Mutating a nanobody against Ribonuclease 3

A single aspartate stood out in the binding site on the target, Ribonuclease 3 from Bacteria candidate phyla. It drew both a salt bridge and hydrogen bonds from the starting binder, a nanobody of 122 residues, and had hydrophobic patches nearby. All structures and effects described here came from computation, and none was measured in an experiment.

Target sequence: MRPASRTSRWRCRTPSDSAAPTPPSPSKSIERSFVAVDPARLAELQQRLAYRFRDADLLARALTHSSYANEHPLLDHNEALAFVGDAALSLVVAERLCADDPAAPVGVLTPRRAELVSGAALARWATALDVGGLVRLGRGEAATGGATRESILATTLEALLGAMYVEAGLDPVRRAVAHLASW

Starting nanobody: QVQLQESGGGLVQAGGSLRLSCAASGTNIRYKAMGWYRQAPGKEREFVATIKLFGFTNYADSVKGRFTISRDNAKNTVYLQMNSLKPEDTAVYYCAVASLMPRGRLGPIAYWGQGTQVTVSS

Here is the predicted structure of the unmutated complex.
């Protein structure tokens, strides 16, 4: 029996199964069925983040879960953006904690930061922003309640912050955290 | 409108090298996944390589170690360096880009170039 440590069959690497669907001819675009995303809600999200993306594809990528991208071999998903966004968020939260309580010892600050950027905290923030209605999920993930799943909501919020960072640096991330601090 | 123009194809002896270029216009490739595909006569188009945000790359097993995809964002151009070419690499090579929100619409569309012929003689 093989060890469970190698059980993940899903990877964020090869975009296609070369034995599977045929890309269209050169004169045609590849179009795939997808869960529709309301453009007005994308505008509302950006307003609540206090940031307007200059590249709409970057915003769309941040909202694209791997389950969706794996169904579309030419697509990229949000995990790399989430990885970067996790770091940017942690930095911005650390800056704020130090500024708010300059005398606090590191032993107090470290667990406080961990609570503020926990998966549960990020999922609550993402829920308040209605991120679940905007994330693109594959059919299986959507059918099993992926739009309300803590890990997906947290990762998607991190990816949004990561996309903001990639496009415009830390200042948008600082503003988003400050804007949402009254949550 | 998005346009992709491949160049650099040609005839080469087995074991030789070629470098393909794909110049993009009407879209900024900086934040997008770009790919190379190929189609041999009588066969389906198959994946060759992709390059993604942050420079992450993936390759088909048949070309891994021999082909290298790269990108120059300043020139809005993607490249495929093909080394140790084999007769089975003979195909029309196509550049592709996927847009996740084309023209403000929700949904992915792939754009393709017209292709460049690569012929590897034994």
């Amino acid at each position: 029996m093989r060890p469970a440590s190698r059980t993940s069959r899903w990877r964020c690497r090869t975009p296609s199964d070369s034995a599977a669907p045929t890309p269209p001819s050169p004169s045609k675009s590849i179009e795939r069925s997808f869960v529709a995303v309301d453009p007005a809600r994308l505008a509302e999200l950006q307003q609540r983040l206090a940031y307007r993306f200059r590249d709409a594809d970057l915003l769309a990528r941040a909202l694209t879960h791997s389950s969706y991208a794996n169904e579309h071999p030419l697509l990229d998903h949000n995990e790399a953006l989430a990885f970067v966004g996790d770091a940017a968020l942690s930095l911005v939260v650390a800056e704020r904690l130090c500024a708010d309580d300059p005398a606090a010892p590191v032993g107090v600050l470290t667990p406080r930061r961990a609570e503020l950027v926990s998966g549960a905290a990020l999922a609550r923030w993402a829920t308040a922003l209605d991120v679940g209605g905007l994330v693109r999920l594959g059919r299986g993930e959507a059918a099993t309640g992926g739009a309300t799943r803590e890990s997906i909501l947290a990762t998607t919020l991190e990816a949004l912050l990561g996309a903001m960072y990639v496009e415009a640096g830390l200042d948008p991330v600082r503003r988003a955290v400050a804007h949402l601090a009254s949550w | 409108q998005v346009q992709l123009q491949e160049s650099g194809g040609g005839l080469v002896q087995a074991g030789g090298s070629l470098r393909l270029s794909c110049a993009a216009s009407g879209t900024n490739i900086r934040y997008k996944a770009m790919g190379w595909y190929r189609q041999a006569p009588g066969k389906e188009r198959e994946f060759v390589a992709t390059i993604k945000l942050f420079g992450f790359t993936n390759y088909a097993d048949s070309v891994k170690g021999r082909f290298t995809i790269s990108r120059d964002n300043a020139k809005n151009t993607v490249y495929l360096q093909m080394n140790s070419l084999k007769p089975e690499d003979t195909a029309v090579y196509y550049c592709a880009v996927a847009s996740l929100m084309p023209r403000g619409r929700l949904g992915p569309i792939a754009y393709w170039g017209q292709g460049t012929q690569v012929t590897v003689s034994s």

Residues are numbered sequentially along each chain, not by an antibody scheme. The aspartate was the target's Asp57. Every mutation was made in the nanobody, and each trial was built on and compared with the best design so far, called the parent.

Trial 1. Alanine 110 in the CDR3 loop, which rested against the target's Ile30, was changed to valine. The prediction was that a binder given this mutation would bind far worse. The variant could not be placed reliably on the target, so it had no contacts to interpret. The branched side chain may have been hard to accommodate in this parent's binding arrangement.

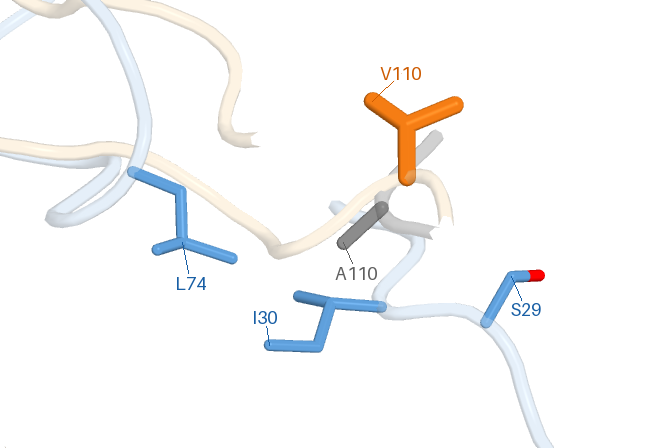
Alanine 110 to valine, overlaid on the parent's pose near Ser29, Ile30 and Leu74, with the old side chain gray, the new one orange and target residues blue. Only one of the repeated predictions is pictured each time, with dashes for its possible hydrogen bonds; the discussion ignores those that don't recur across predictions.

Trial 2. Isoleucine 109 in CDR3, which lay against the target's Ser29, became tyrosine. Set against the parent, the variant was judged about equivalent in predicted binding. The pose shifted, Tyr109 met target Ser8, and binder Leu106 reached target Ala36. However, binder Tyr37 left target Leu74, and the backbone of binder Leu100 lost its hydrogen bond to target Arg136. Gains and losses may have cancelled, and the parent was kept.

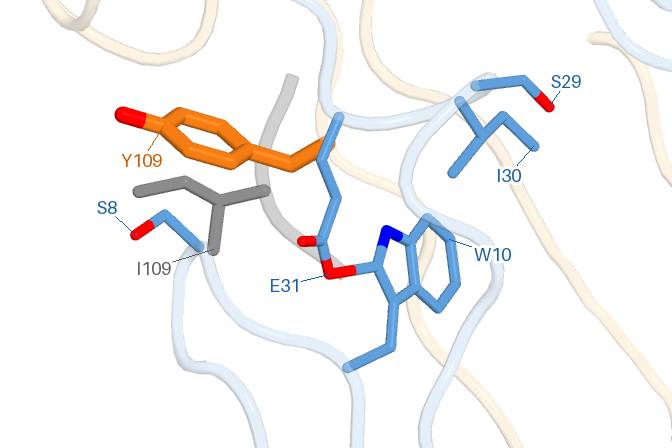
Isoleucine 109 to tyrosine, with target Ser8, Trp10, Ser29, Ile30 and Glu31.

Trial 3. Three CDR3 mutations came together: alanine 98 to serine, leucine 106 to glutamine and proline 108 to asparagine. Ala98 had touched the target's Leu74, Pro108 its Phe34 and Leu75, and Leu106 nothing consistently. The combination was predicted to reduce affinity. In a shifted pose, Ser98 kept target Leu74, Gln106 reached Ala36 and Val37, and Asn108 traded Phe34 for a hydrogen bond to Arg136. Binder Leu100 and Met101 lost some contacts while others formed. Polar side chains may have suited these largely nonpolar surfaces poorly, but no single mutation could be blamed.

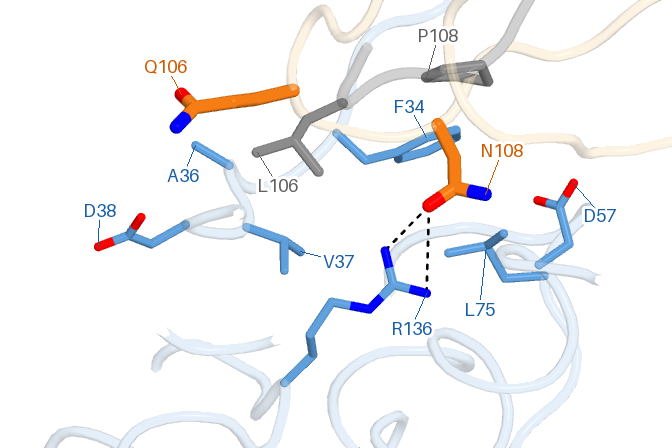
Proline 108 to asparagine and leucine 106 to glutamine, with target Phe34, Ala36, Val37, Leu75 and Arg136.

Trial 4. Lysine 32 in CDR1 was changed to arginine, and proline 108 to tyrosine. The lysine had formed salt bridges with the target's Asp55 and Asp57, while the proline sat against its Phe34 and Leu75. With both mutations, the binder was expected to bind better, and it became the parent. Binder Arg32 kept the salt bridges, and in an adjusted pose Tyr108 lay against target Glu31, His72 and Leu75. The broad ring plausibly covered this surface better, although the trial could not separate the two effects.

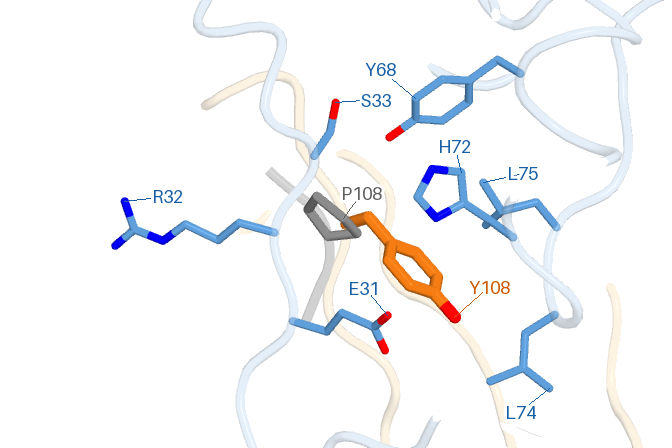
Proline 108 to tyrosine, with target Glu31, Tyr68, His72, Leu74 and Leu75.

Trial 5. Phenylalanine 54 in CDR2 became arginine, and tyrosine 111 in CDR3 became asparagine. Phe54 had covered the target's Ala80, Val84 and Val166, whereas Tyr111 had no lasting contact. The variant's computed binding was judged far worse than the parent's. No dependable complex emerged. Placing a charge on a hydrophobic patch was a likely cause, but the loss of Tyr111 could also have mattered.

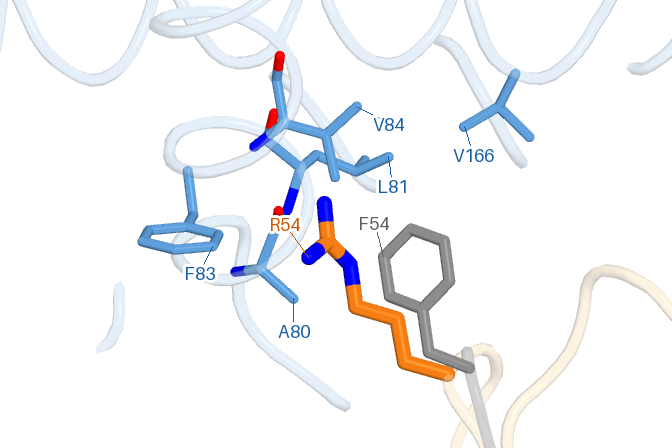
Phenylalanine 54 to arginine, overlaid on the parent's pose beside target Ala80, Leu81, Val84 and Val166.

Trial 6. Isoleucine 109 to tyrosine was tried in the current parent, where the isoleucine only grazed the target's Ser29 and Ile30. The mutation was predicted to roughly preserve affinity, and it was not kept. The pose moved, and Tyr109 settled against target Ser27 and Ser29. These small polar residues probably offered a large ring little extra to grip.

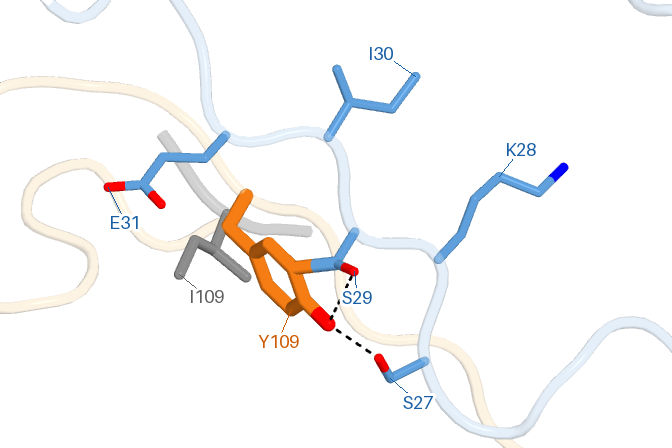
Isoleucine 109 to tyrosine, beside the target stretch from Ser27 to Glu31.

Trial 7. Leucine 100 in CDR3 was changed to arginine. Its backbone had hydrogen-bonded to the target's Asp57, and the residue nestled among Asp57, Ala60, Arg61 and Leu75. Given arginine here, the binder was expected to bind far worse. The model found no trustworthy placement. Despite the nearby aspartate, this spot seemed to call for a nonpolar side chain, and target Arg61 may have repelled the added charge.

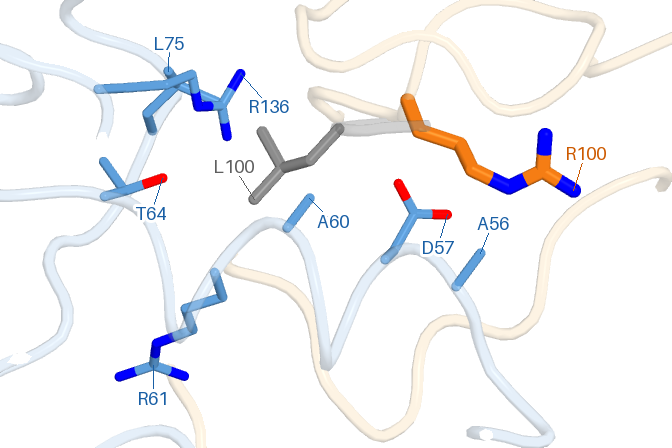
Leucine 100 to arginine, with target Asp57, Ala60, Arg61, Leu75 and Arg136.

Trial 8. Serine 99 in CDR3, in only light contact with the target's Asp57 in this parent, became glycine. Against the parent, the variant was rated far worse in predicted binding. Gly99 still brushed Asp57, so its own contacts did not explain the drop. The pose shifted, however, and despite some new contacts, binder Leu100 left target Arg61 and Leu75, and Met101 left target Leu42. Glycine's flexibility may have loosened the loop that held these neighbors in place.

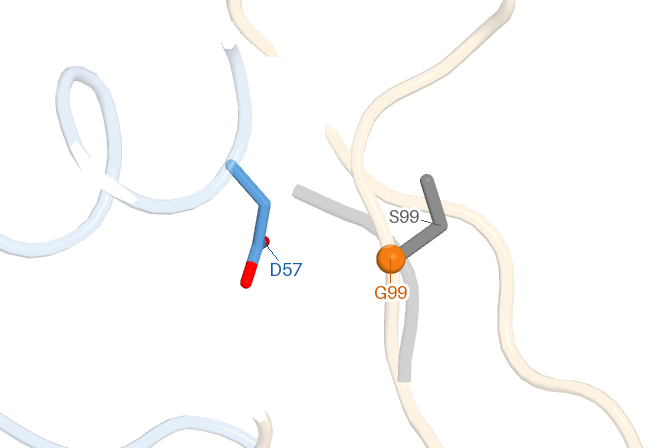
Serine 99 to glycine, beside target Asp57.

Trial 9. Arginine 103 to glutamine, glycine 107 to asparagine and alanine 110 to glycine were combined in CDR3. Arg103 had no regular partner, the Gly107 backbone hydrogen-bonded to the target's Arg136, and Ala110 skimmed its Ser29, Glu31 and Leu74. Relative to the parent, the set was predicted to lower affinity. Gln103 found no partner, Asn107 made only glancing contacts, and Gly110 formed a backbone hydrogen bond with target Trp10. With the pose altered, the hydrogen bonds from position 107 to Arg136 and from binder Met101 to target Asp57 were gone. These losses may explain the decline, though no mutation was isolated.

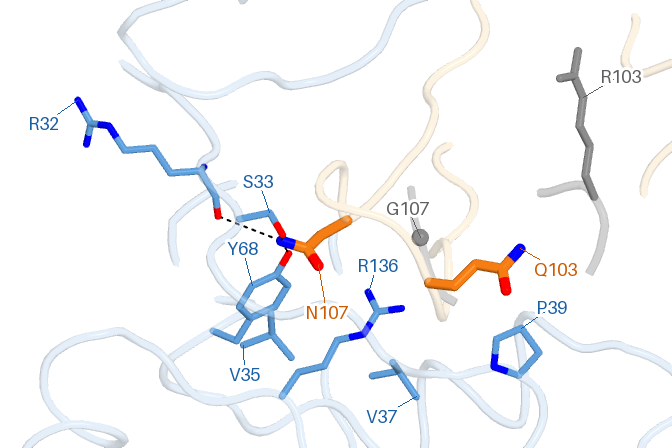
Glycine 107 to asparagine and arginine 103 to glutamine, with target Val35, Val37, Tyr68 and Arg136.

Trial 10. Leucine 100 became glycine, and tyrosine 108 became glutamine. The leucine had sat among the target's Asp57, Ala60, Arg61 and Leu75, and the tyrosine against its Glu31, His72 and Leu75. A binder carrying both was expected to bind far worse. Its position on the target could not be established. Removing both large side chains from around Leu75 probably stripped away too much packing, though their shares were unknown.

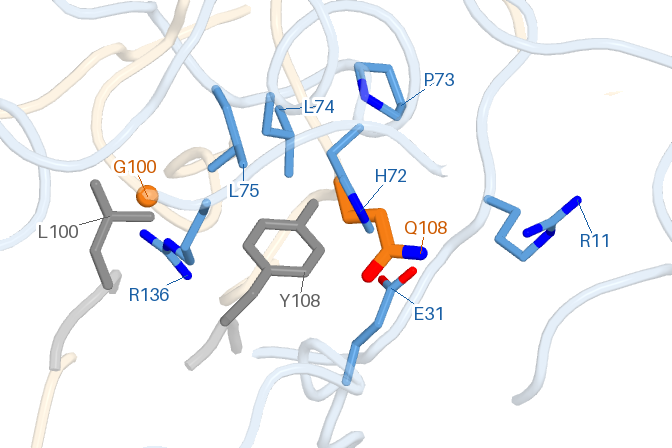
Leucine 100 to glycine and tyrosine 108 to glutamine, overlaid on the parent's pose near target Glu31, His72, Leu75 and Arg136.

Trial 11. Alanine 110 to valine was tried again, now with the alanine lightly touching the target's Ser29, Glu31 and Leu74. The variant's predicted binding was judged better, and it became the parent. In a shifted pose, Val110 pressed against target His72 and Leu74, and its backbone hydrogen-bonded to that of Ser29. Binder Ala33 and Phe47 gained contacts with target Leu74 and Pro73, while a few others lapsed. Since the same mutation had fared far worse in trial 1, the pose adopted with binder Arg32 and Tyr108 had probably made room for valine.

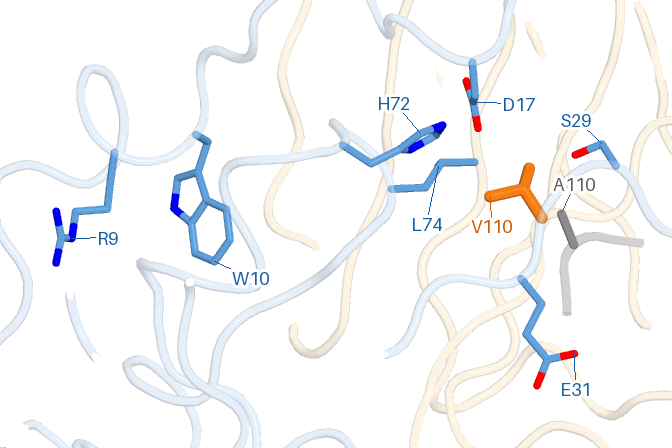
Alanine 110 to valine, with target Ser29, Glu31, His72 and Leu74.

Trial 12. Leucine 53 in CDR2, which leaned on the target's Arg61 and Leu81, was changed to aspartate. This was predicted to reduce affinity sharply. Asp53 formed a salt bridge with Arg61 and a backbone hydrogen bond to target Asp76, but it lost Leu81, and neighboring Phe54 parted from target Leu81 and Val166. The new polar bonds apparently could not repay the lost hydrophobic packing.

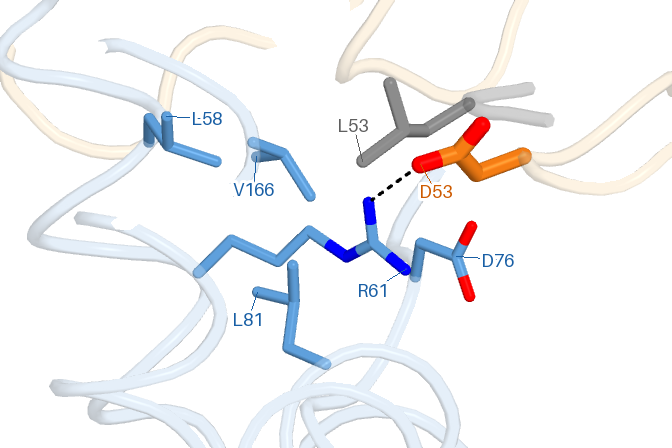
Leucine 53 to aspartate, with target Leu58, Arg61, Asp76, Leu81 and Val166.

Trial 13. Tyrosine 108, by then lying against the target's Tyr68 and Leu75, was returned to proline. With proline restored, the binder was expected to bind worse. Pro108 touched only Leu75. The pose moved, and although binder Leu100 regained its hydrogen bond to target Arg136, Leu106 lost target Ala60 and Arg136, and Tyr111 lost target Lys28. Because binder Arg32 was retained, this suggested that the tyrosine contributed in its own right, probably through its wider reach.

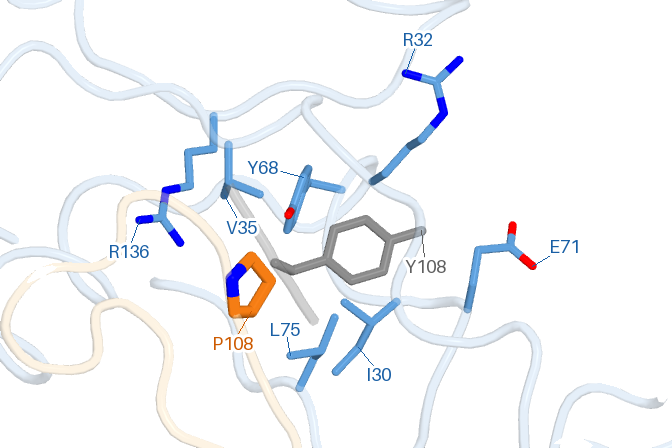
Tyrosine 108 to proline, with target Tyr68, Glu71, Leu75 and Arg136.

Trial 14. In CDR1, alanine 33 became threonine and glycine 35 became asparagine, while in CDR3 isoleucine 109 became tyrosine. Ala33 had rested on the target's Leu74, Gly35 had grazed it, and Ile109 had touched target Lys28 and Ile30. Computed binding was judged better than the parent's, and all three were carried forward. Thr33 hydrogen-bonded to target Asp76, Asn35 still grazed Leu74, and Tyr109 met Ser29. In the shifted pose, binder Lys52 gained a salt bridge to Asp76, and Ala98 and Leu100 reached target Leu75, at the cost of a few other contacts. Tyr109 alone had been neutral in earlier parents, so the bonds to Asp76 were a plausible but unproven source of the gain.

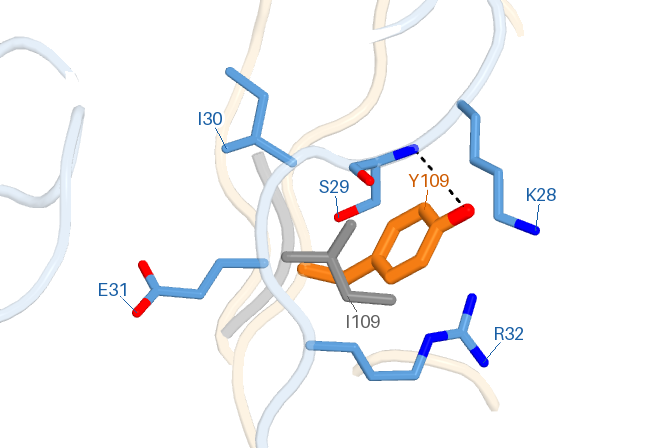
Isoleucine 109 to tyrosine, beside the target stretch from Lys28 to Arg32.

Trial 15. Phenylalanine 54, still covering the target's Ala80, Val84 and Val166, was changed to lysine. Compared with the parent, this was predicted to weaken affinity greatly. No credible bound arrangement was found. As with arginine in trial 5, but now without a second mutation, a charged side chain appeared to suit this nonpolar patch poorly.

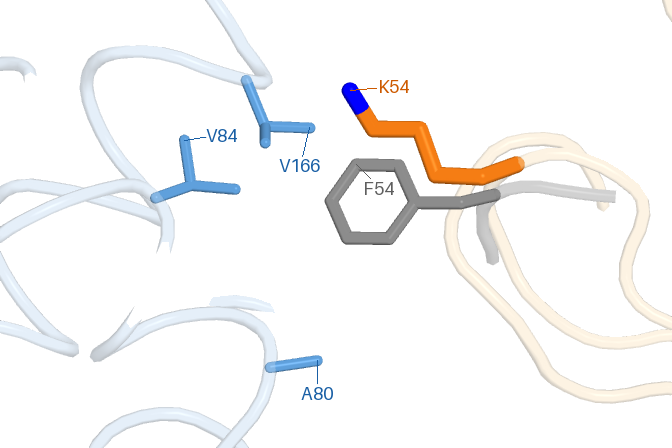
Phenylalanine 54 to lysine, overlaid on the parent's pose beside target Ala80, Val84 and Val166.

Trial 16. Phenylalanine 54, on that same patch, became tryptophan. Given this mutation, the binder was expected to bind about as well as before, and the parent stayed. With a shift in pose, Trp54 kept target Ala80, Val84 and Val166 and added Leu81, while binder Met101 regained target Leu42. The patch seemed to accept either aromatic ring without rewarding the larger one.

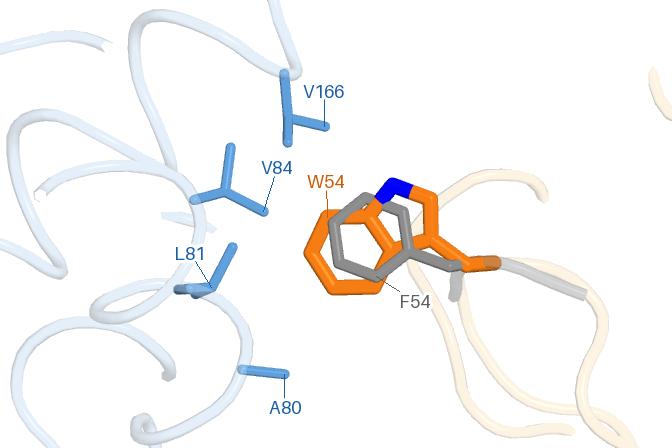
Phenylalanine 54 to tryptophan, with target Ala80, Leu81, Val84 and Val166.

The best design overall came from trial 14. It carried Arg32, Thr33, Asn35, Tyr108, Tyr109 and Val110, had a confidently modelled interface, and was predicted to bind far better than the starting nanobody.

Final nanobody: QVQLQESGGGLVQAGGSLRLSCAASGTNIRYRTMNWYRQAPGKEREFVATIKLFGFTNYADSVKGRFTISRDNAKNTVYLQMNSLKPEDTAVYYCAVASLMPRGRLGYYVYWGQGTQVTVSS

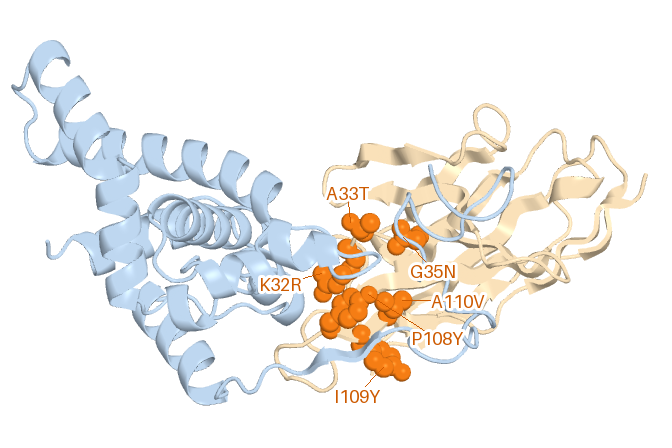
The final complex, with the target pale blue, the binder pale orange and the side chains that differ from the start as orange spheres.

The predictions favored a binder that met the target's aspartates with polar groups. A positive side chain at binder position 32 paired with target Asp55 and Asp57, and Ser99 and the Leu100 backbone also hydrogen-bonded to Asp57. Binder Thr33 and Lys52 engaged target Asp76, and the Gly107 backbone held target Arg136.

Around these bonds, the predictions favored hydrophobic cover: an aromatic ring at binder position 54 over target Ala80, Val84 and Val166, leucine at 53 against Leu81, and leucine at 100 among Ala60, Arg61 and Leu75. The target loop from His72 to Leu75 was best served by tyrosine at 108 and, once the pose allowed it, valine at 110. Position 109 accepted isoleucine or tyrosine. The changes to avoid were charges at binder positions 53, 54 or 100, even where a salt bridge was on offer, glycine at 99, and stripping the large side chains from 100 and 108.